Fitting a helical minibinder to an SRPBCC domain-containing protein

The surface that the binder covered on this SRPBCC domain-containing protein was made of helices, strands and the loops between them. It was lined with aromatic and aliphatic side chains, with several glutamates among them. The binder was an 84-residue minibinder of three helices. All structures and outcomes here were computed rather than measured, so any effect on binding is a prediction that may be mistaken.

Target sequence: MEKMHFSIVIDAPKEKVWKTMLDEDTYRLWTDVFMPGSHYVGEWSEGSKILFLAPDESGKMSGMISRIKENRKYEYVSIEHRGEVEDGKEKEMEWAGALENYTFHEKDDKTEVLVDMDANEEFKEML

Starting binder sequence: EEEEEEEEEEEEEEEEAKKIREFLSNPKLFAEAFDKLLKVLQKYFKKNGIEDFESLAKLLSIRFRFRLYLYYQILIIRIKKLKK

Here is the predicted structure of the unmutated complex.
Amino acid sequence: MEKMHFSIVIDAPKEKVWKTMLDEDTYRLWTDVFMPGSHYVGEWSEGSKILFLAPDESGKMSGMISRIKENRKYEYVSIEHRGEVEDGKEKEMEWAGALENYTFHEKDDKTEVLVDMDANEEFKEML
Amino acid sequence: EEEEEEEEEEEEEEEEAKKIREFLSNPKLFAEAFDKLLKVLQKYFKKNGIEDFESLAKLLSIRFRFRLYLYYQILIIRIKKLKK
């Protein structure tokens, strides 16, 4: 795996950008576009376990198990991906420890979001 | 034979992986999802201090594509185990 780095400048305060991305109600709204019924169970506090879930065709809950490695509210969040959950059964995957990190920096009344993630060549080519 | 039974399970996992790869690699399918995302953001976040929906959608899309990519890797690992 290699590290990927992105920078996105958003014309909004960092608090609003953060809440839109992470709050439960907003998370449900934007993720539903991609996977109907998407939500999470857990907390964003540092050290917490969090499950990103959606129902499959049969209605079984499946998704990702992750851990919040670091959380500095409105400034930085590090999500450590651990594996999958399928119908309540958790399984650690070979990519356990893969990081998805977001830095929120306010500058000139805008927010620069730095995205740092562990990815491979194939994922880099998709972006 | 037992090999045929395992081959059938392998084909099921391969078919799901192909569907996810198609979505990730097909710019038309992704563009449709992105446009839908923009409409949801405009509907629920208009005038709430975020009006730059395109940049916000770009950020959220990166997160979703990474999540879907990790799930694709789950399927590939499962397929390798079935071939043992």

Helix 2 of the binder lay against the target's helical stretch from Lys16 to Phe34. Helix 3 made most of the other contacts, running from the target's Val9 past Trp30 and Glu100 to Trp95. Every edit was made in the binder, and each design was built from, and compared with, the best design so far.

The first design had lysine in place of Glu15, tyrosine in place of Phe66 and glutamine in place of Lys84. It came out ahead in the prediction. Positions 15 and 84 had no lasting contact with the target before or after. In helix 3, Tyr66 kept the phenylalanine's contacts with the target's Glu100, Met117, Asp118 and Phe123, and added a hydrogen bond to the backbone of Asp118. A hydroxyl that finds a partner while the ring stays seated was a plausible source of the gain, although the edits were not tested separately. All three were carried forward.

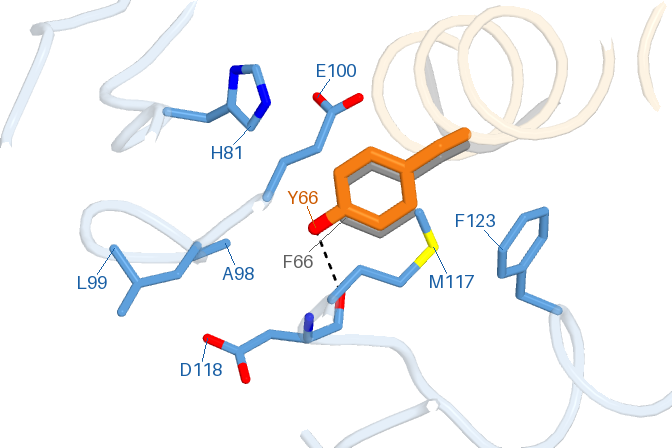
Tyrosine in place of binder Phe66 near target Glu100, Met117, Asp118 and Phe123, with the old side chain gray, the new one orange and the target's residues blue. Each close-up shows one of several predicted models, with close polar atoms joined by dashes; the description keeps to bonds found in a majority of the models.

Aspartate in place of Ile77, late in helix 3, was predicted to be neutral. The isoleucine had rested on the target's Met93 and Glu94. Aspartate still touched Met93, lost Glu94 and formed a salt bridge with Lys91. The new charge pair may only have repaid the lost packing, and Ile77 stayed.

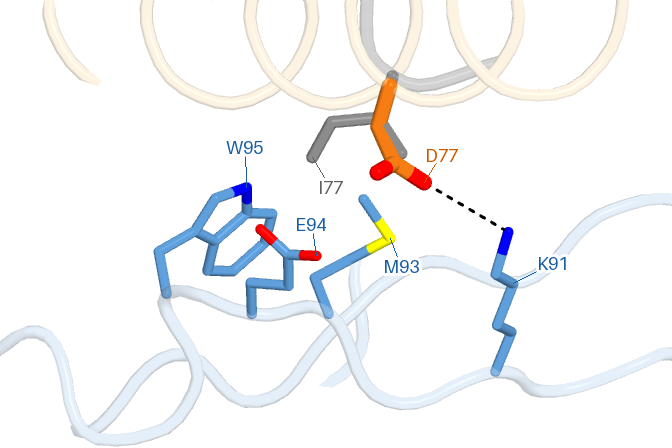
Aspartate in place of binder Ile77, with target Lys91, Met93 and Glu94.

The next design combined lysine in place of Leu37, phenylalanine in place of Ile77 and tryptophan in place of Arg78. It ranked far lower and was discarded. In helix 2, Leu37 had nestled against the target's Trp30, Val33 and Phe34, of which lysine reached only Val33. Phe77 made no lasting contact, and Trp78 gave up salt bridges to the target's Glu84 and Glu86 for a glancing touch on Lys91. A charge beside so nonpolar a patch was a likely cost, but the blame could not be divided among the edits.

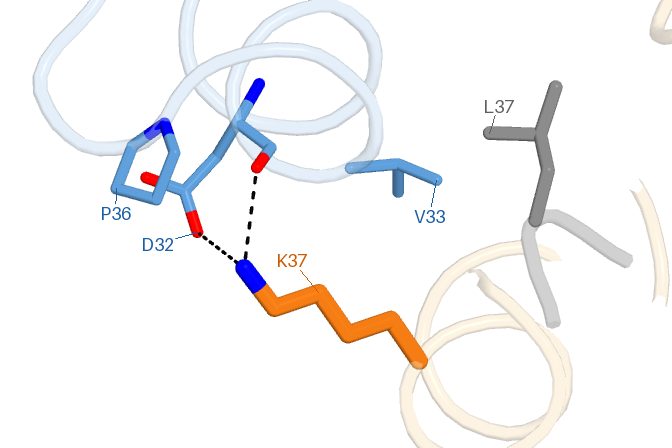
Lysine in place of binder Leu37 near target Asp32, Val33 and Pro36, with the old binder laid onto the new pose.

With glutamate in place of Lys58 and leucine in place of Ile62, the design scored above the best design so far. Both positions lay in helix 3, facing the target's strands. Glu58 settled against the target's Ile8, which lysine had only brushed. Leu62 kept the contact with Phe6 and exchanged Ile8 for Val115 and Met117. Leucine branches farther from the backbone than isoleucine, which may have suited this hydrophobic patch, though either edit could have supplied the gain. Both were kept.

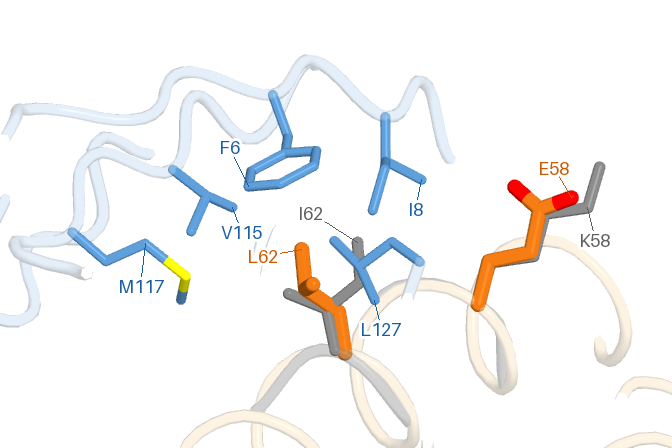
Leucine in place of binder Ile62 and glutamate in place of Lys58, with target Phe6, Ile8, Val115 and Met117.

Phenylalanine in place of Ile74 left the ranking about level. This helix 3 position still touched the target's Glu84 and Met93, but the ring met Met64 and Gly83 instead of Trp95. The larger side chain apparently traded one contact surface for another of similar value, and it was not adopted.

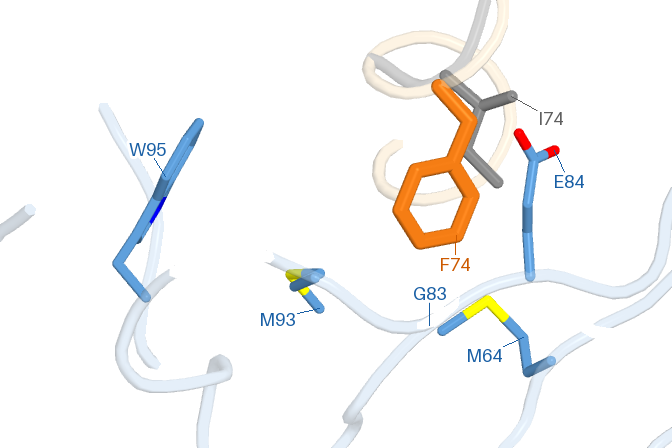
Phenylalanine in place of binder Ile74, with target Met64, Gly83, Glu84, Met93 and Trp95.

A design with isoleucine in place of Leu62, isoleucine in place of Arg63 and leucine in place of Arg78 scored about the same as the best design so far. Ile62 touched only the target's Phe6. Ile63, midway along helix 3, lost arginine's salt bridge to the target's Glu100, but kept Trp30 and Tyr102 and added Met21. Leu78 lay against Glu84 without arginine's salt bridges. Either those bridges were worth little or the new packing offset their loss. None of the edits was retained.

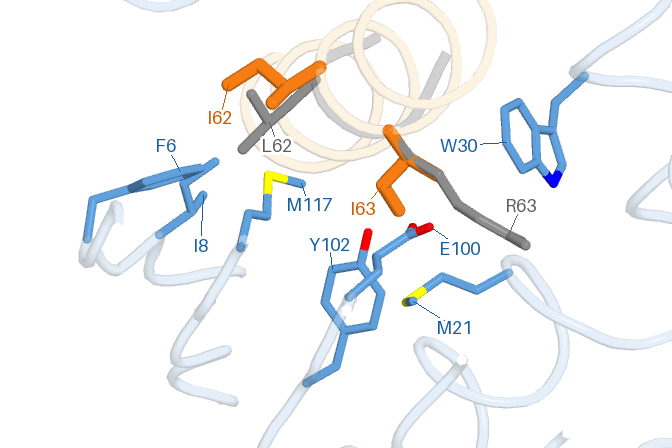
Isoleucine in place of both binder Arg63 and Leu62, with target Phe6, Met21, Trp30, Glu100 and Tyr102.

Valine in place of Ser55 came out far behind in the prediction. Near the start of helix 3, the serine had hydrogen-bonded to the backbone of the target's Val9 and touched Ile10. The variant could not be placed on the target with confidence, so its contacts were unknown. Valine is bulkier and has no hydroxyl, suggesting that this spot needed a small side chain able to bond to the strand's backbone. Ser55 remained.

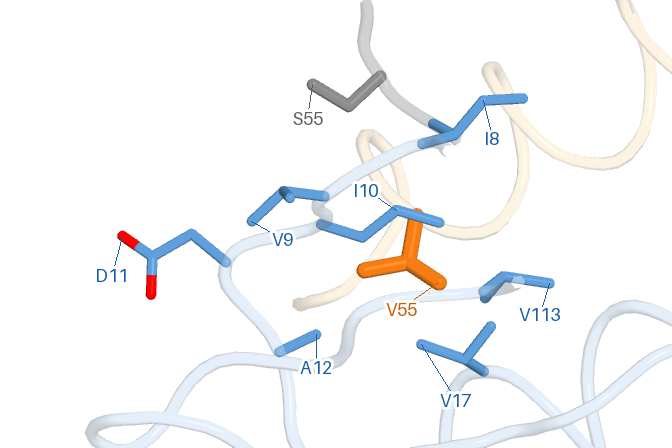
Valine in place of binder Ser55, laid onto the earlier design's pose, with target Val9, Ile10 and Asp11.

Serine in place of Arg63, arginine in place of Ile74 and leucine in place of Arg78 were together predicted to be neutral. Ser63 hydrogen-bonded to the target's Glu100 and Tyr102, replacing arginine's salt bridge and packing. Arg74 lost the target's Trp95 but took over the salt bridges to Glu84 and Glu86, while Leu78 made no lasting contact. The positive charge had in effect moved one helical turn. Gains and losses may have cancelled, and the set was left behind.

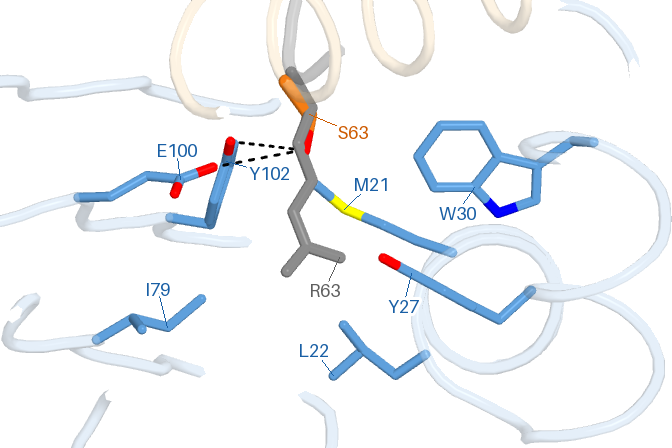
Serine in place of binder Arg63, with target Trp30, Glu100 and Tyr102.

Another design carried phenylalanine in place of Leu37, tyrosine in place of Phe64 and glutamine in place of Tyr72. It scored below the best design so far and was dropped. Phe37 had the same three partners as leucine. In helix 3, Tyr64 held on to the target's Phe34 and Met35 but lost Trp30 and Thr31, perhaps because the hydroxyl fitted poorly there. Gln72 only grazed the target's Glu122 and Met126, where tyrosine had lain against both and hydrogen-bonded to Glu122. Either loss might have accounted for the decline.

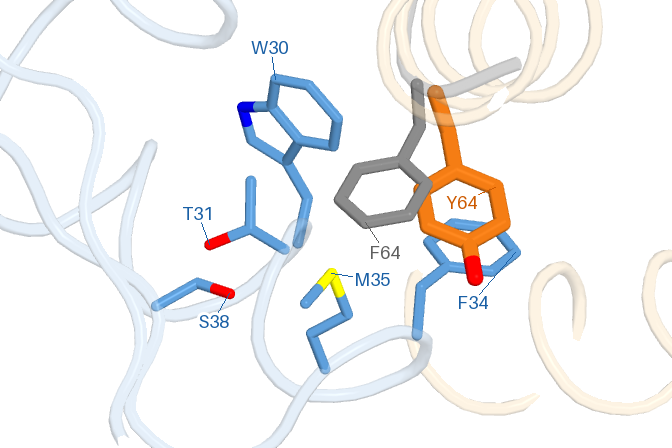
Tyrosine in place of binder Phe64, with target Trp30, Thr31, Phe34 and Met35.

Pairing aspartate in place of Asn48 with aspartate in place of Ile77 made little difference to the prediction. Position 48, in helix 2, hydrogen-bonded to the target's Lys16 through the backbone, and that bond survived the change of side chain. Asp77 again paired with the target's Lys91 and lost Glu94. Neither edit was kept.

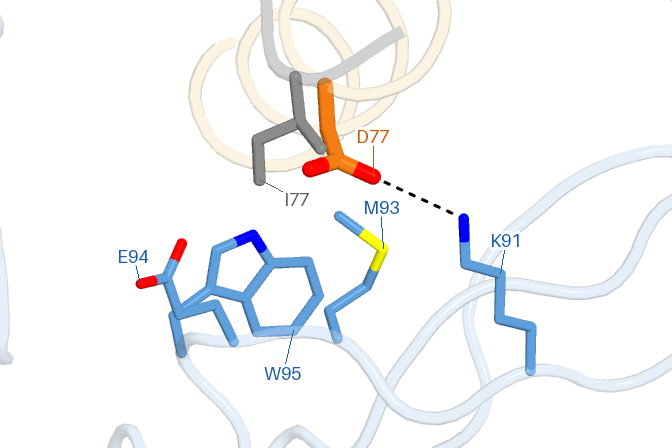
Aspartate in place of binder Ile77, with target Lys91, Met93, Glu94 and Trp95.

Serine in place of Arg63, now on its own, was predicted to be beneficial. Arginine's contacts with the target's Trp30, Glu100 and Tyr102 again gave way to hydrogen bonds with the latter two, and the binder's Ser61 came to touch the target's Phe34. A short polar side chain may have satisfied these partners without the cost of confining a long, charged one. The result also suggested that the accompanying edits at 74 and 78 had masked this benefit earlier. The Ser63 variant became the best design so far.

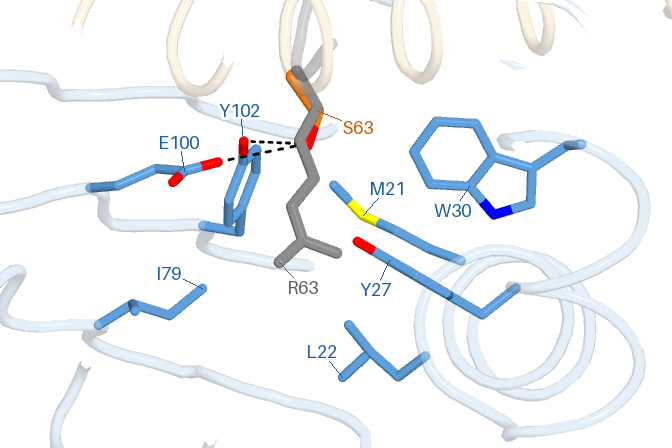
Serine in place of binder Arg63, with target Met21, Trp30, Glu100 and Tyr102.

Methionine in place of Glu16, in helix 1, ranked neither higher nor lower. Glutamate had only skimmed the target's Asp56, and methionine found no lasting partner. The position seemed too peripheral to matter much, and Glu16 stayed.

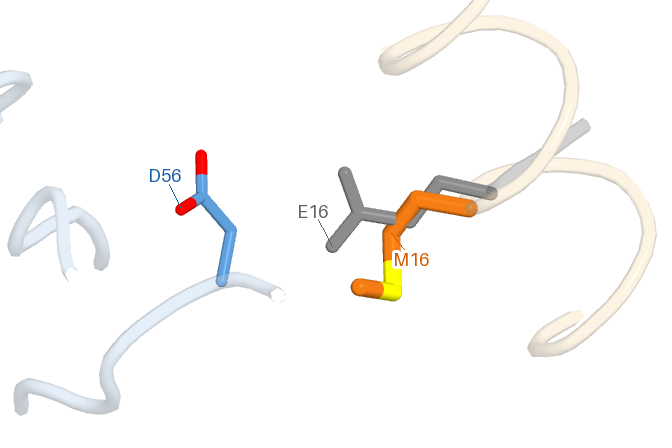
Methionine in place of binder Glu16, with target Asp56.

Aspartate in place of Phe23, together with valine in place of Tyr66, was predicted to be deleterious. Phe23 in helix 1 had leaned on the target's Phe34, a contact that aspartate lost. Val66 still touched the target's Glu100, Met117 and Phe123 but lost Asp118 and the hydrogen bond to its backbone. The binder's Ser63 also lost its bond to Glu100. Removing two rings probably thinned the interface, though their shares were unknown, and both edits were rejected.

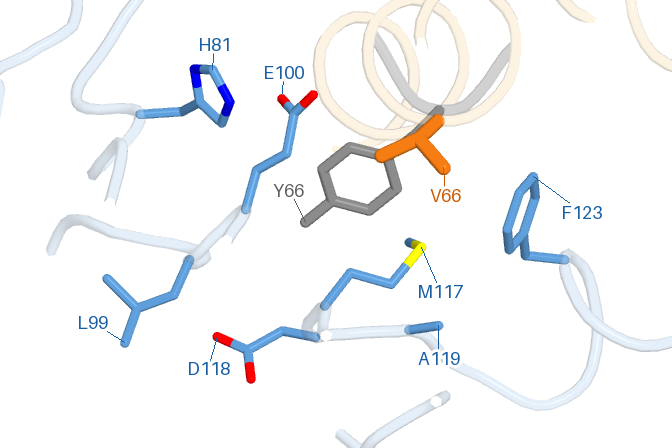
Valine in place of binder Tyr66, with target Glu100, Met117, Asp118 and Phe123.

The prediction hardly moved with arginine in place of Lys81, at the far end of helix 3. Arginine gained a salt bridge to the target's Glu84 and touched Lys91, but like lysine it held a positive charge close to that residue. The repulsion presumably persisted, and the edit was not taken up.

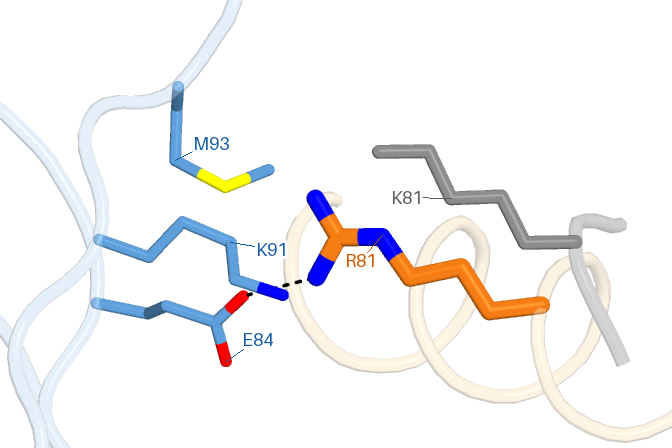
Arginine in place of binder Lys81, with target Glu84 and Lys91.

Lysine in place of Arg78 scored level with the best design so far. It preserved the salt bridges to the target's Glu84 and Glu86, with its chain resting on Glu84 rather than Glu86. Either basic residue appeared to serve, and Arg78 remained.

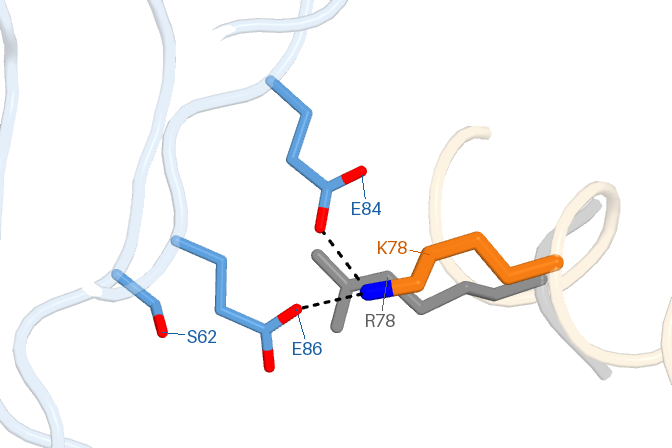
Lysine in place of binder Arg78, with target Glu84 and Glu86.

A design with leucine in place of Phe23, methionine in place of Leu24 and leucine in place of Tyr71 ranked lower. Leu23 scarcely reached the target's Phe34, while Met24 kept the contact with Met126. In helix 3, Leu71 touched the target's Gly63 and Met64 but lacked tyrosine's hydrogen bond to Ser62. The loss of that bond or of the ring at 23 could have explained the result. All three edits were discarded.

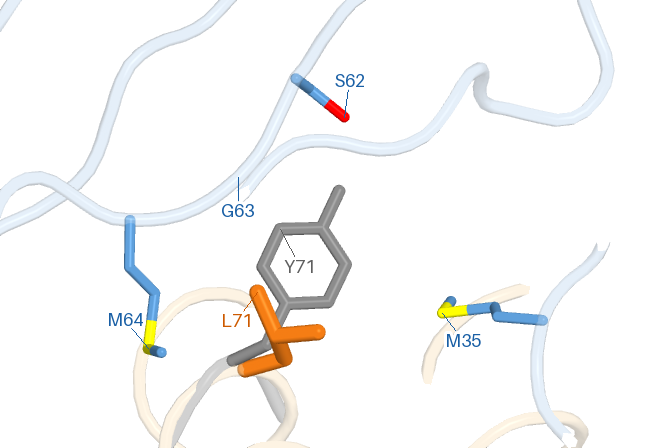
Leucine in place of binder Tyr71, with target Ser62, Gly63 and Met64.

Lysine in place of Arg67, in the middle of helix 3, was predicted to be neutral. It kept the salt bridge to the target's Glu100 and the contacts with Phe52 and Met64, and it also touched His81. A long chain with a positive tip seemed sufficient in either form, so Arg67 stayed.

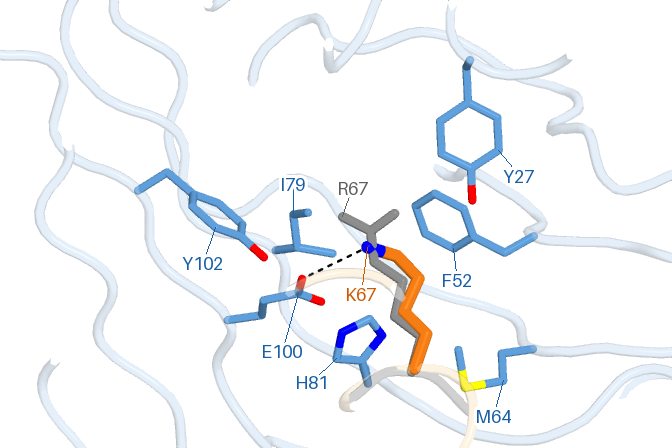
Lysine in place of binder Arg67, with target Phe52, Met64, His81 and Glu100.

The best design overall was the one made by putting serine alone in place of Arg63. It carried Lys15, Glu58, Leu62, Ser63, Tyr66 and Gln84, ranked far higher than the starting design and had a confidently predicted interface.

Final binder sequence: EEEEEEEEEEEEEEKEAKKIREFLSNPKLFAEAFDKLLKVLQKYFKKNGIEDFESLAELLSLSFRYRLYLYYQILIIRIKKLKQ

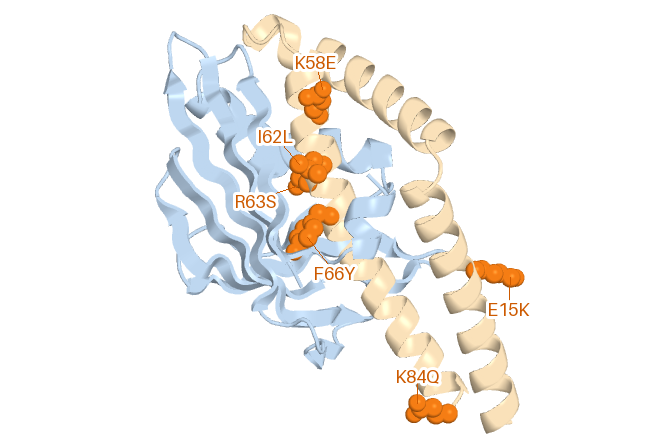
The whole final complex, with the target pale blue, the binder pale orange and the side chains that differ from the start as orange spheres.

Against this target, the predictions favored a largely hydrophobic helix 3 with small polar residues at two points. Binder Ser55 bonded to the backbone of the target's Val9, and Ser63 to its Glu100 and Tyr102, and both preferences rested on single edits. The evidence for the nonpolar positions came from grouped edits and was less certain. It favored leucine at binder position 62 against the target's strands, tyrosine at 66 beside Asp118 and tyrosine at 71 beside Ser62. It also favored Phe23, Phe64 and a nonpolar residue at 37 around the target's Phe34. Binder Leu59 and Leu60 lay against the hydrophobic surface too, but were never varied.

Either arginine or lysine suited binder positions 67 and 78, opposite the target's glutamates, whereas new salt bridges at 77 and 81 brought no predicted gain. The predictions argued most clearly against valine at 55, and more tentatively against a charge at 23 or 37, a hydroxyl on the ring at 64, and smaller replacements for the rings at 23, 66, 71 and 72.